Scientist: The target is a MIP18 family-like domain-containing protein from Chloroflexota: MSMAEMSDRERLIRESLREVVDPEIGLDVIALGLVEEVNFQDDQDQIEIKMLLTTPFCPYAPWMVQQVREKAAESEPGQGKTVEVEVLPKPWDPTMMEDPSLLGFGTGGW

The starting antibody Fv, numbered sequentially along each chain (HC heavy, LC light), is: VH: QVQLVQSGAEVKKPGASVKVSCKAFGYTFNKGTIHWVRQAPGQGLEWVGWIDANGTITKYAQKFQGRVTMTRDTSISTAYMELSRLRSDDTAVYYCARRLGGINPDLSMVWGQGTMVTVSS VL: DIQMTQSPSSVSASVGDRVTIACRASQDIDNYLNWYQQRPGKAPQLLIYAASNLASGVPSRFSGSGSGTDFTLTINSLQPEDFATYYCQQTYDPIKTFGGGTKLEIK

Modelled complex:
């Protein structure tokens, strides 16, 4: 999904989530492409966030999930909403990053 | 292949401070979180804290809040733990440890060799 | 901080025995529990992560089980090199805590 097709409120949520940094990698969850979906359930005053982890069984996952929940709730679109975060079983890969070259991935078998 | 090498043993008087270093060798692409764990003679393991890959996030066990400072210098692949206002019950071997996980699926851990800190009057 | 309670504090067993070690958390920690082995005079080594997954190079005679608050490390067919102290550690909270340890002595 391109940023040009994204709602303003989803864009604002995603910008607030740039404050959540993976402590092992040192890059934010948006740069890493860990946030798959941001769904607004307006009839329930709820925001649903679906995210990935870079490795299964990451020992920092509960902390990162809580940081995502808190930062989304602090954002303008999150005011007055309940934020629910789901970790998906889908494996992460570097092509999901905004810029895979930041970790040495990219063109030509890096 | 990844190795953590710590600074040498220290003998300190009560009230002093100690700064232990932990230098990483080998594959350093992901900088990783560095944990510090201590063990008093004949006692169990006690987690002291961790510092994130960028050196901007630290978490400390409650009993060390206000006395411990963890820092790192990523340009030389070195982490530091400074413990101030030392007392005799701070006598312990201090270990640094790093998980090799990151974006690498190998989930093993690497431990430093330990640094004995002795606090005596 | 989350309290981790291990039992027993020590156990004596013979080579070939099956040994179980228990670890209880003061609150639900899901499966965010590690087990470590520490041989005398050595740094600890990771045995089990996320309650039940063997770390690289760990023999299959080691296994972990449990979730929530109650966890178990099992050693099937105890070997002489398993003489060590074993620690659980919760990794659920950003502030990590170890159990008190279980010393395994060979009869």
């Amino acid at each position: 999904m391109s940023m040009a097709e994204m709602s303003d409120r989803e864009r604002l949520i995603r910008e607030s989530l740039r404050e959540v940094v993976d402590p092992e990698i040192g890059l934010d969850v948006i740069a890493l492409g860990l946030v798959e979906e941001v769904n607004f359930q307006d009839d329930q005053d709820q925001i649903e966030i679906k995210m990935l982890l870079t490795t299964p069984f990451c020992p920092y996952a509960p902390w990162m999930v809580q940081q995502v929940r808190e930062k989304a709730a602090e954002s303008e679109p999150g005011q007055g909403k309940t934020v629910e975060v789901e970790v998906l079983p889908k494996p992460w890969d570097p092509t999901m990053m905004e810029d895979p070259s930041l970790l040495g991935f990219g063109t030509g078998g890096w | 292949q990844v190795q953590l090498v710590q600074s040498g043993a220290e003998v300190k008087k009560p009230g002093a401070s100690v700064k232990v270093s932990c230098k990483a060798f080998g594959y350093t692409f992901n900088k990783g979180t560095i944990h510090w764990v201590r063990q008093a003679p004949g006692q169990g393991l006690e987690w002291v804290g961790w510092i994130d890959a960028n050196g901007t996030i630290t978490k400390y066990a409650q009993k060390f809040q206000g006395r411990v400072t963890m820092t790192r210098d990523t340009s030389i692949s070195t982490a530091y733990m400074e413990l101030s206002r030392l007392r005799s019950d701070d006598t312990a071997v201090y270990y640094c440890a790093r998980r090799l996980g990151g974006i690498n699926p190998d989930l093993s851990m690497v431990w430093g060799q330990g640094t004995m800190v002795t606090v005596s009057s | 901080d989350i309290q981790m309670t291990q039992s027993p504090s020590s156990v004596s067993a013979s080579v070939g025995d099956r040994v179980t070690i228990a670890c209880r958390a003061s609150q639900d920690i899901d499966n965010y529990l590690n087990w470590y082995q520490q041989r005398p005079g050595k740094a600890p080594q990771l045995l089990i992560y996320a309650a039940s997954n063997l770390a690289s190079g760990v023999p299959s005679r080691f296994s972990g089980s449990g979730s929530g608050t109650d966890f178990t490390l099992t050693i099937n067919s105890l070997q002489p090199e398993d003489f060590a102290t074993y620690y659980c550690q919760q990794t659920y909270d950003p502030i990590k805590t170890f159990g008190g340890g279980t010393k395994l002595e060979i009869k």

Colleague: All structures and binding changes here are computational predictions, not measurements.

Scientist: What does LC N53H+Y92L do, in CDR-L2 and CDR-L3?

Colleague: It scores below the starting design, which remains the incumbent. Originally, LC N53 lies against target F57, and LC Y92 against target P62. Aromatic rings often sit well on proline, so leucine may be a poorer partner there. But the new complex cannot be modelled reliably, and either substitution could be responsible.

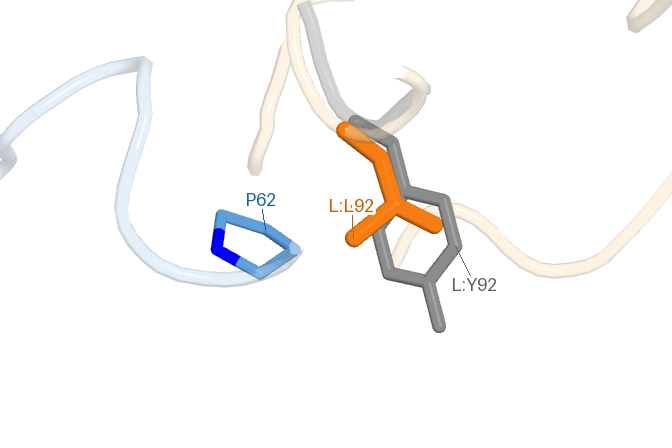
LC Y92L overlaid on the earlier design's pose near target P62, with the old side chain gray, the new one orange and the target blue. Here and below, any dashes link polar atoms that lie close in one sampled model; some don't hold up in repeat predictions, and the text doesn't count them.

Scientist: How about HC I57R + LC Y49V?

Colleague: That pair is expected to reduce affinity. In the incumbent, HC I57 in CDR-H2 touches target W63, and the framework residue LC Y49 touches target F57. Putting a charge beside one aromatic and shrinking the partner of the other could weaken both hydrophobic contacts, though there is no dependable pose to confirm it.

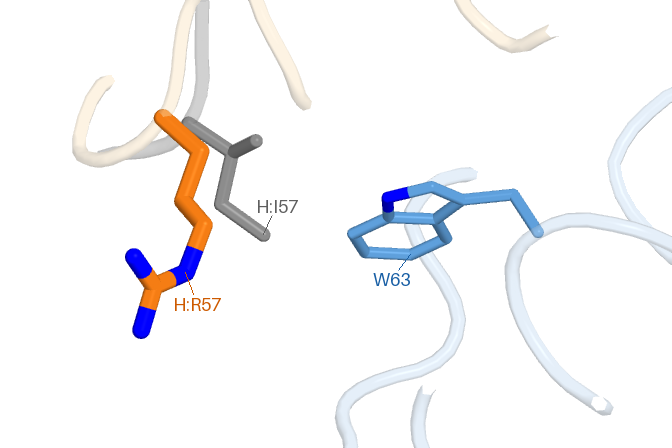
HC I57R beside target W63, superimposed on the earlier design's pose.

Scientist: And HC F29L+W50V, in CDR-H1 and CDR-H2?

Colleague: Computed binding goes down. HC F29 normally meets target L103, while HC W50 spans target P23 and Y60. Both replacements are hydrophobic but smaller, so they probably cover less of the target. The design's placement is uncertain, and the two effects cannot be separated.

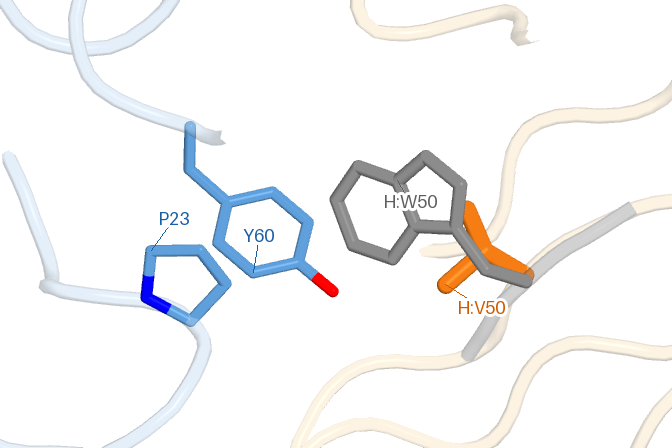
HC W50V laid onto the earlier design's pose, with target P23 and Y60.

Scientist: HC K59R+R99K keeps both positive charges. How does it fare?

Colleague: It is a far poorer predicted binder, so the starting design stays. HC K59 in CDR-H2 rests against target W63, and HC R99 in CDR-H3 against target P59. No trustworthy arrangement emerges after the swap. Charge alone is apparently insufficient at one or both positions, as lysine and arginine differ in reach and hydrogen-bonding geometry.

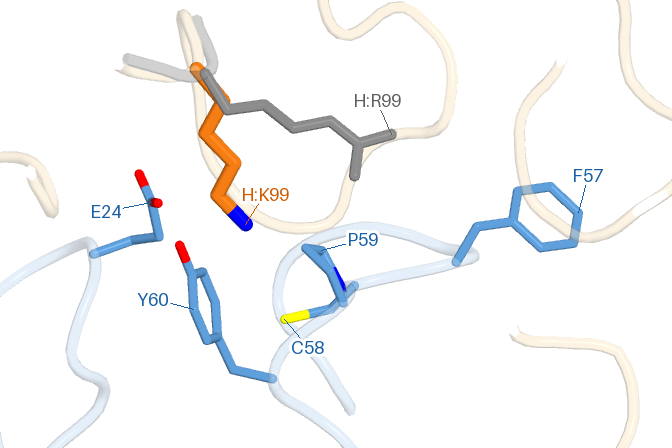
HC R99K on the earlier design's pose, among target E24, F57, C58, P59 and Y60.

Scientist: What happens with HC G102L + LC T91Y, in CDR-H3 and CDR-L3?

Colleague: This design is predicted to bind more tightly and becomes the incumbent. HC G102 only grazes target E24, T54 and T55, whereas leucine reaches target W110. LC Y91 keeps threonine's contact with target P59, now offering a ring. Elsewhere, HC R99 gains a salt bridge with target E24, and HC I103 and N104 gain backbone hydrogen bonds to target T55. The larger side chains may help seat CDR-H3, but neither can be credited alone.

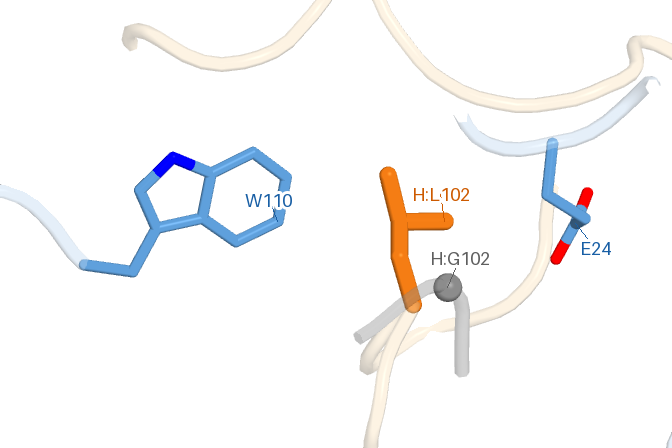
HC G102L with target E24 and W110.

Scientist: On that background, what does LC K96R do?

Colleague: Computed binding goes up sharply, and the substitution is carried forward. This CDR-L3 lysine hydrogen-bonds to the backbone of target P59. Arginine preserves that bond and also lies against target Y60. Its flat guanidinium group suits both jobs, which probably explains the gain, even though the bond from HC N104 to target T55 disappears.

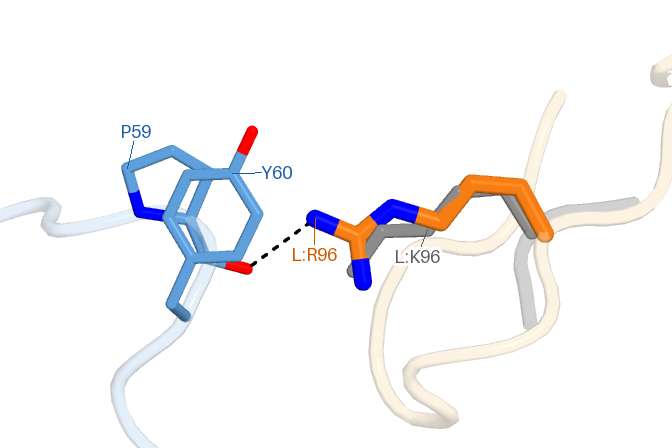
LC K96R alongside target P59 and Y60.

Scientist: What about HC N54I in CDR-H2?

Colleague: It scores about level with the incumbent and is not kept. Asparagine touches target G26 and hydrogen-bonds to its backbone, while isoleucine hardly reaches it. HC K31 also loses contact with target I25, and HC I103 gains contact with target W92. Either the hydrogen bond contributes little or these shifts offset each other.

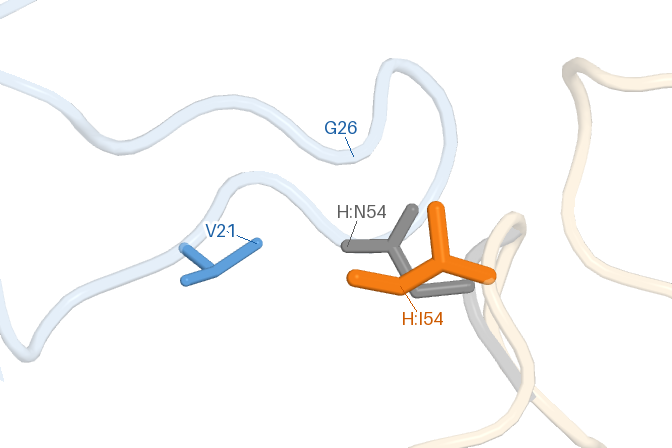
HC N54I near target V21 and G26.

Scientist: And HC I103F in CDR-H3?

Colleague: That is expected to enhance affinity, making it the new incumbent. Isoleucine contributes a backbone hydrogen bond to target T55. Phenylalanine instead nestles against target I25, T54 and W92, suggesting that its broad ring fills this largely nonpolar patch better. HC T33 adjusts too, trading its hydrogen bond to the backbone of target P23 for one to target Y60, and settling against target P23 and E24.

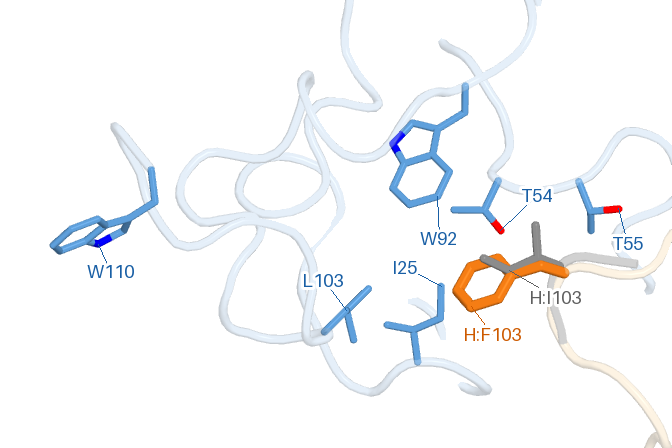
HC I103F among target I25, T54, T55, W92, L103 and W110.

Scientist: What is the effect of LC R96G?

Colleague: The design scores far below the incumbent. With no side chain, glycine loses both the bond to the backbone of target P59 and the contact with target Y60. CDR-H3 also shifts: HC F103 leaves target I25 and T54, and HC L102 moves from target E24 to W92. New contacts, including HC R99 against target Y60, evidently fail to compensate.

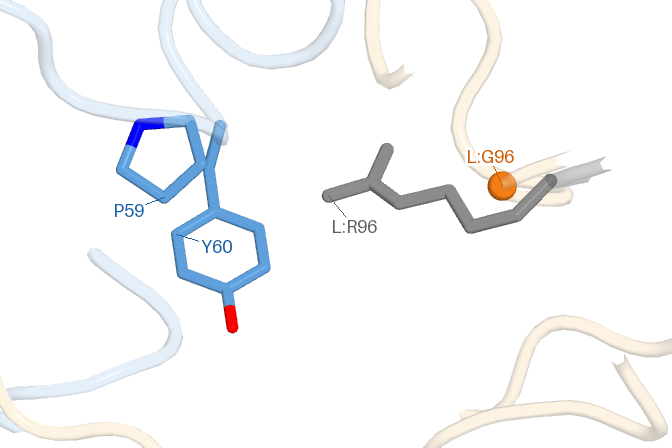
LC R96G with target P59 and Y60.

Scientist: HC L107I exchanges one isomer for another in CDR-H3. What comes of it?

Colleague: It is predicted to bind more weakly, so leucine stays. HC L107 lies across target F57 and P59, whereas isoleucine holds no lasting contact. Nearby, HC P105 comes away from target P56 and F57. Branching closer to the backbone may disturb how this stretch fits the target loop, despite similar hydrophobicity.

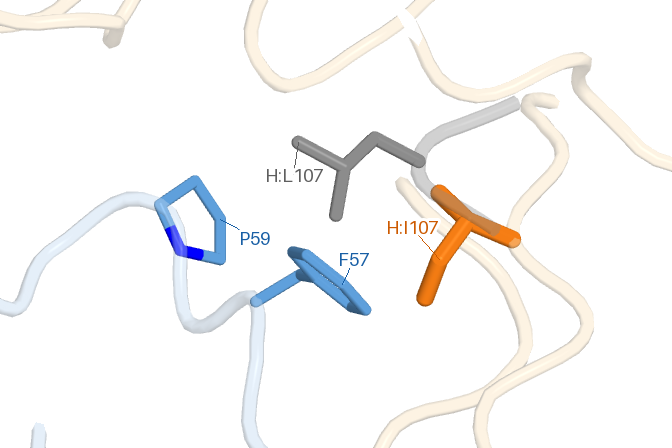
HC L107I next to target F57 and P59.

Scientist: How does LC R96L compare with the incumbent?

Colleague: It is a poorer predicted binder. Leucine's side chain cannot hydrogen-bond to the backbone of target P59, and it does not keep arginine's contact with target Y60 either. In CDR-H1, HC K31 loses its bond to the backbone of target I25, and HC T33 rearranges its contacts. Nonpolar bulk seems unable to replace arginine's reach and polar tip.

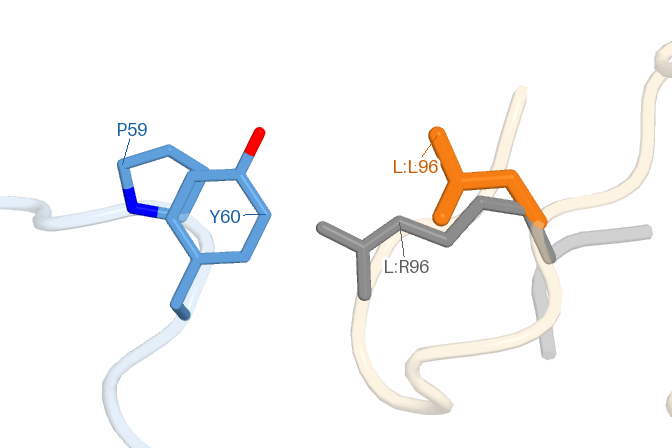
LC R96L beside target P59 and Y60.

Scientist: And the combination HC K31V + LC R96L?

Colleague: Computed binding goes down steeply, and the incumbent stands. LC L96 again makes no stable contact. HC K31 both leans on target I25 and bonds to its backbone, but valine merely brushes target E24, I25 and L103. HC L102 and F103 pick up contacts with target W110, without rescuing the design. Since LC R96L alone costs less, valine probably adds to the loss, at least in this pairing.

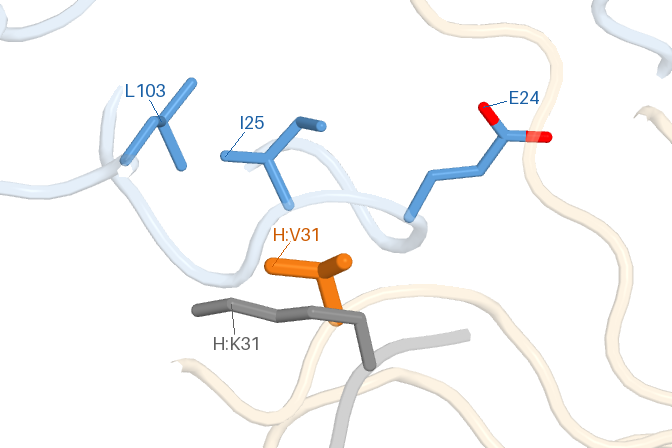
HC K31V near target E24, I25 and L103.

Scientist: What about HC K31L by itself?

Colleague: Predicted affinity is essentially unchanged, and lysine is retained. Leucine gives up the hydrogen bond but stays against target I25. That suggests the useful feature here is a side chain long enough to reach that residue, which lysine and leucine have and valine lacks.

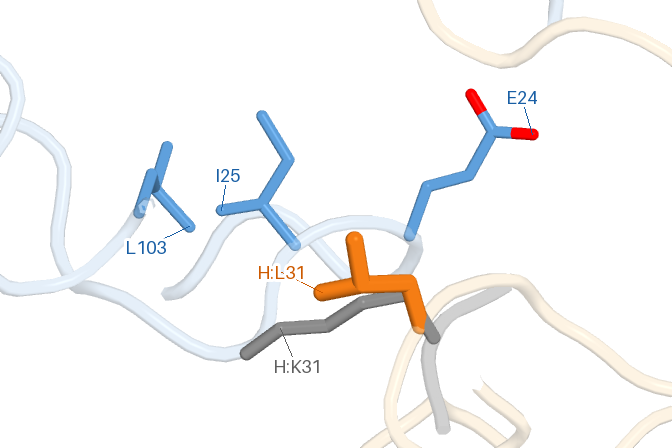
HC K31L with target E24, I25 and L103.

Scientist: How does HC K59R + LC Y91A turn out?

Colleague: It is expected to reduce affinity, so neither substitution is kept. Arginine makes only glancing contact with target W63, where lysine sits closely, and alanine largely loses tyrosine's contact with target P59. HC P105 and L107 also separate from target F57. The tyrosine may help support CDR-H3, but the arginine could also account for the decline.

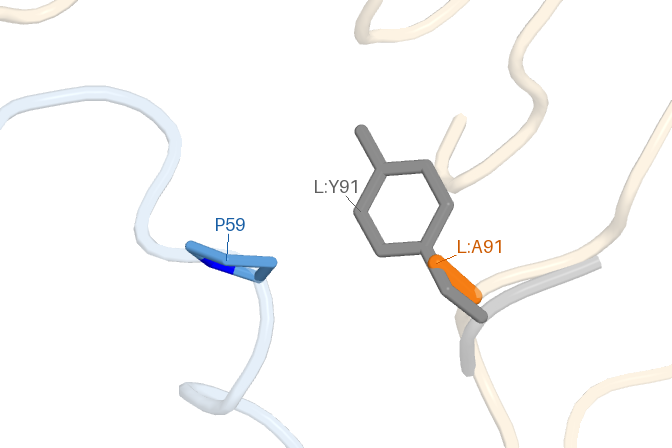
LC Y91A beside target P59.

Scientist: What does HC W50L do?

Colleague: That design is predicted to bind far more weakly. Tryptophan covers target P23 and Y60, and with leucine the antibody has no well-defined placement. As a single substitution, this shows that the position matters to the prediction. The wide indole likely bridges a surface that smaller aliphatic side chains cannot, consistent with the earlier design containing HC W50V.

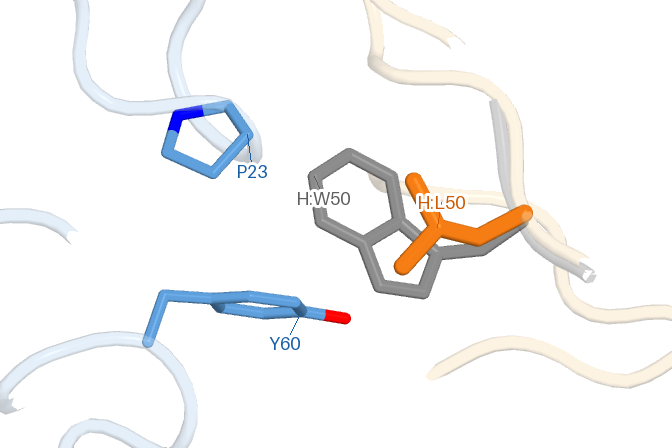
HC W50L superimposed on the earlier design's pose, with target P23 and Y60.

Scientist: And HC G32S in CDR-H1?

Colleague: Computed binding holds roughly steady, so glycine remains. Both residues form the same backbone-to-backbone hydrogen bond with target E24, which needs no particular side chain. HC K31 loses its bond to the backbone of target I25, another hint that this bond is dispensable.

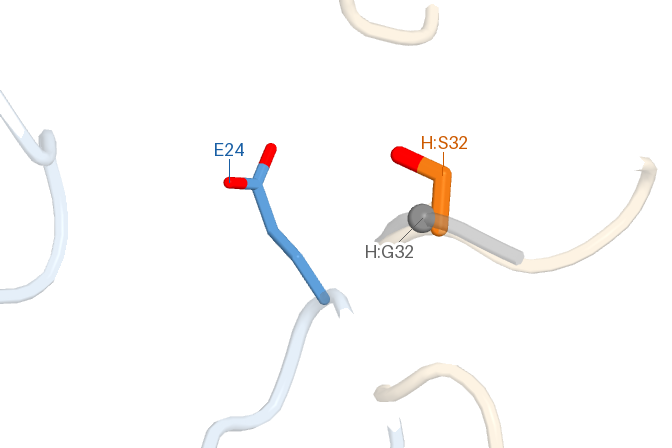
HC G32S next to target E24.

Scientist: Which design is best overall?

Colleague: The incumbent carrying HC G102L+I103F and LC T91Y+K96R. It scores far above the start, and its interface is predicted with confidence. Its sequence is: VH: QVQLVQSGAEVKKPGASVKVSCKAFGYTFNKGTIHWVRQAPGQGLEWVGWIDANGTITKYAQKFQGRVTMTRDTSISTAYMELSRLRSDDTAVYYCARRLGLFNPDLSMVWGQGTMVTVSS VL: DIQMTQSPSSVSASVGDRVTIACRASQDIDNYLNWYQQRPGKAPQLLIYAASNLASGVPSRFSGSGSGTDFTLTINSLQPEDFATYYCQQYYDPIRTFGGGTKLEIK

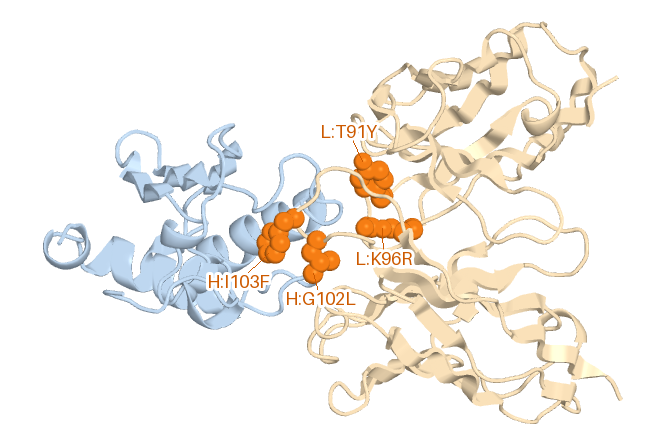
The whole final complex, with the target pale blue, the binder pale orange and the side chains that differ from the start as orange spheres.

Scientist: So what does this target want from a binder?

Colleague: The predictions favor close coverage of two target stretches, P23 to G26 and T54 to W63. The clearest preferences surround target Y60: tryptophan at HC 50, which also covers target P23, and arginine at LC 96, which also bonds to the backbone of target P59. In CDR-H3, they favor phenylalanine at HC 103 against target I25, T54 and W92, and leucine at HC 107 across target F57 and P59.

Leucine at HC 102, tyrosine at LC 91 and the arginine at HC 99 that pairs with target E24 are supported only by paired substitutions. There is some latitude at HC 31, provided the side chain reaches target I25, while HC 32 tolerates serine and HC 54 isoleucine.

The predictions argue against shrinking the interface aromatics, putting glycine or leucine at LC 96, and assuming that similar residues are interchangeable. On this surface, computed binding depends on reach and branching even when charge or hydrophobicity stays the same.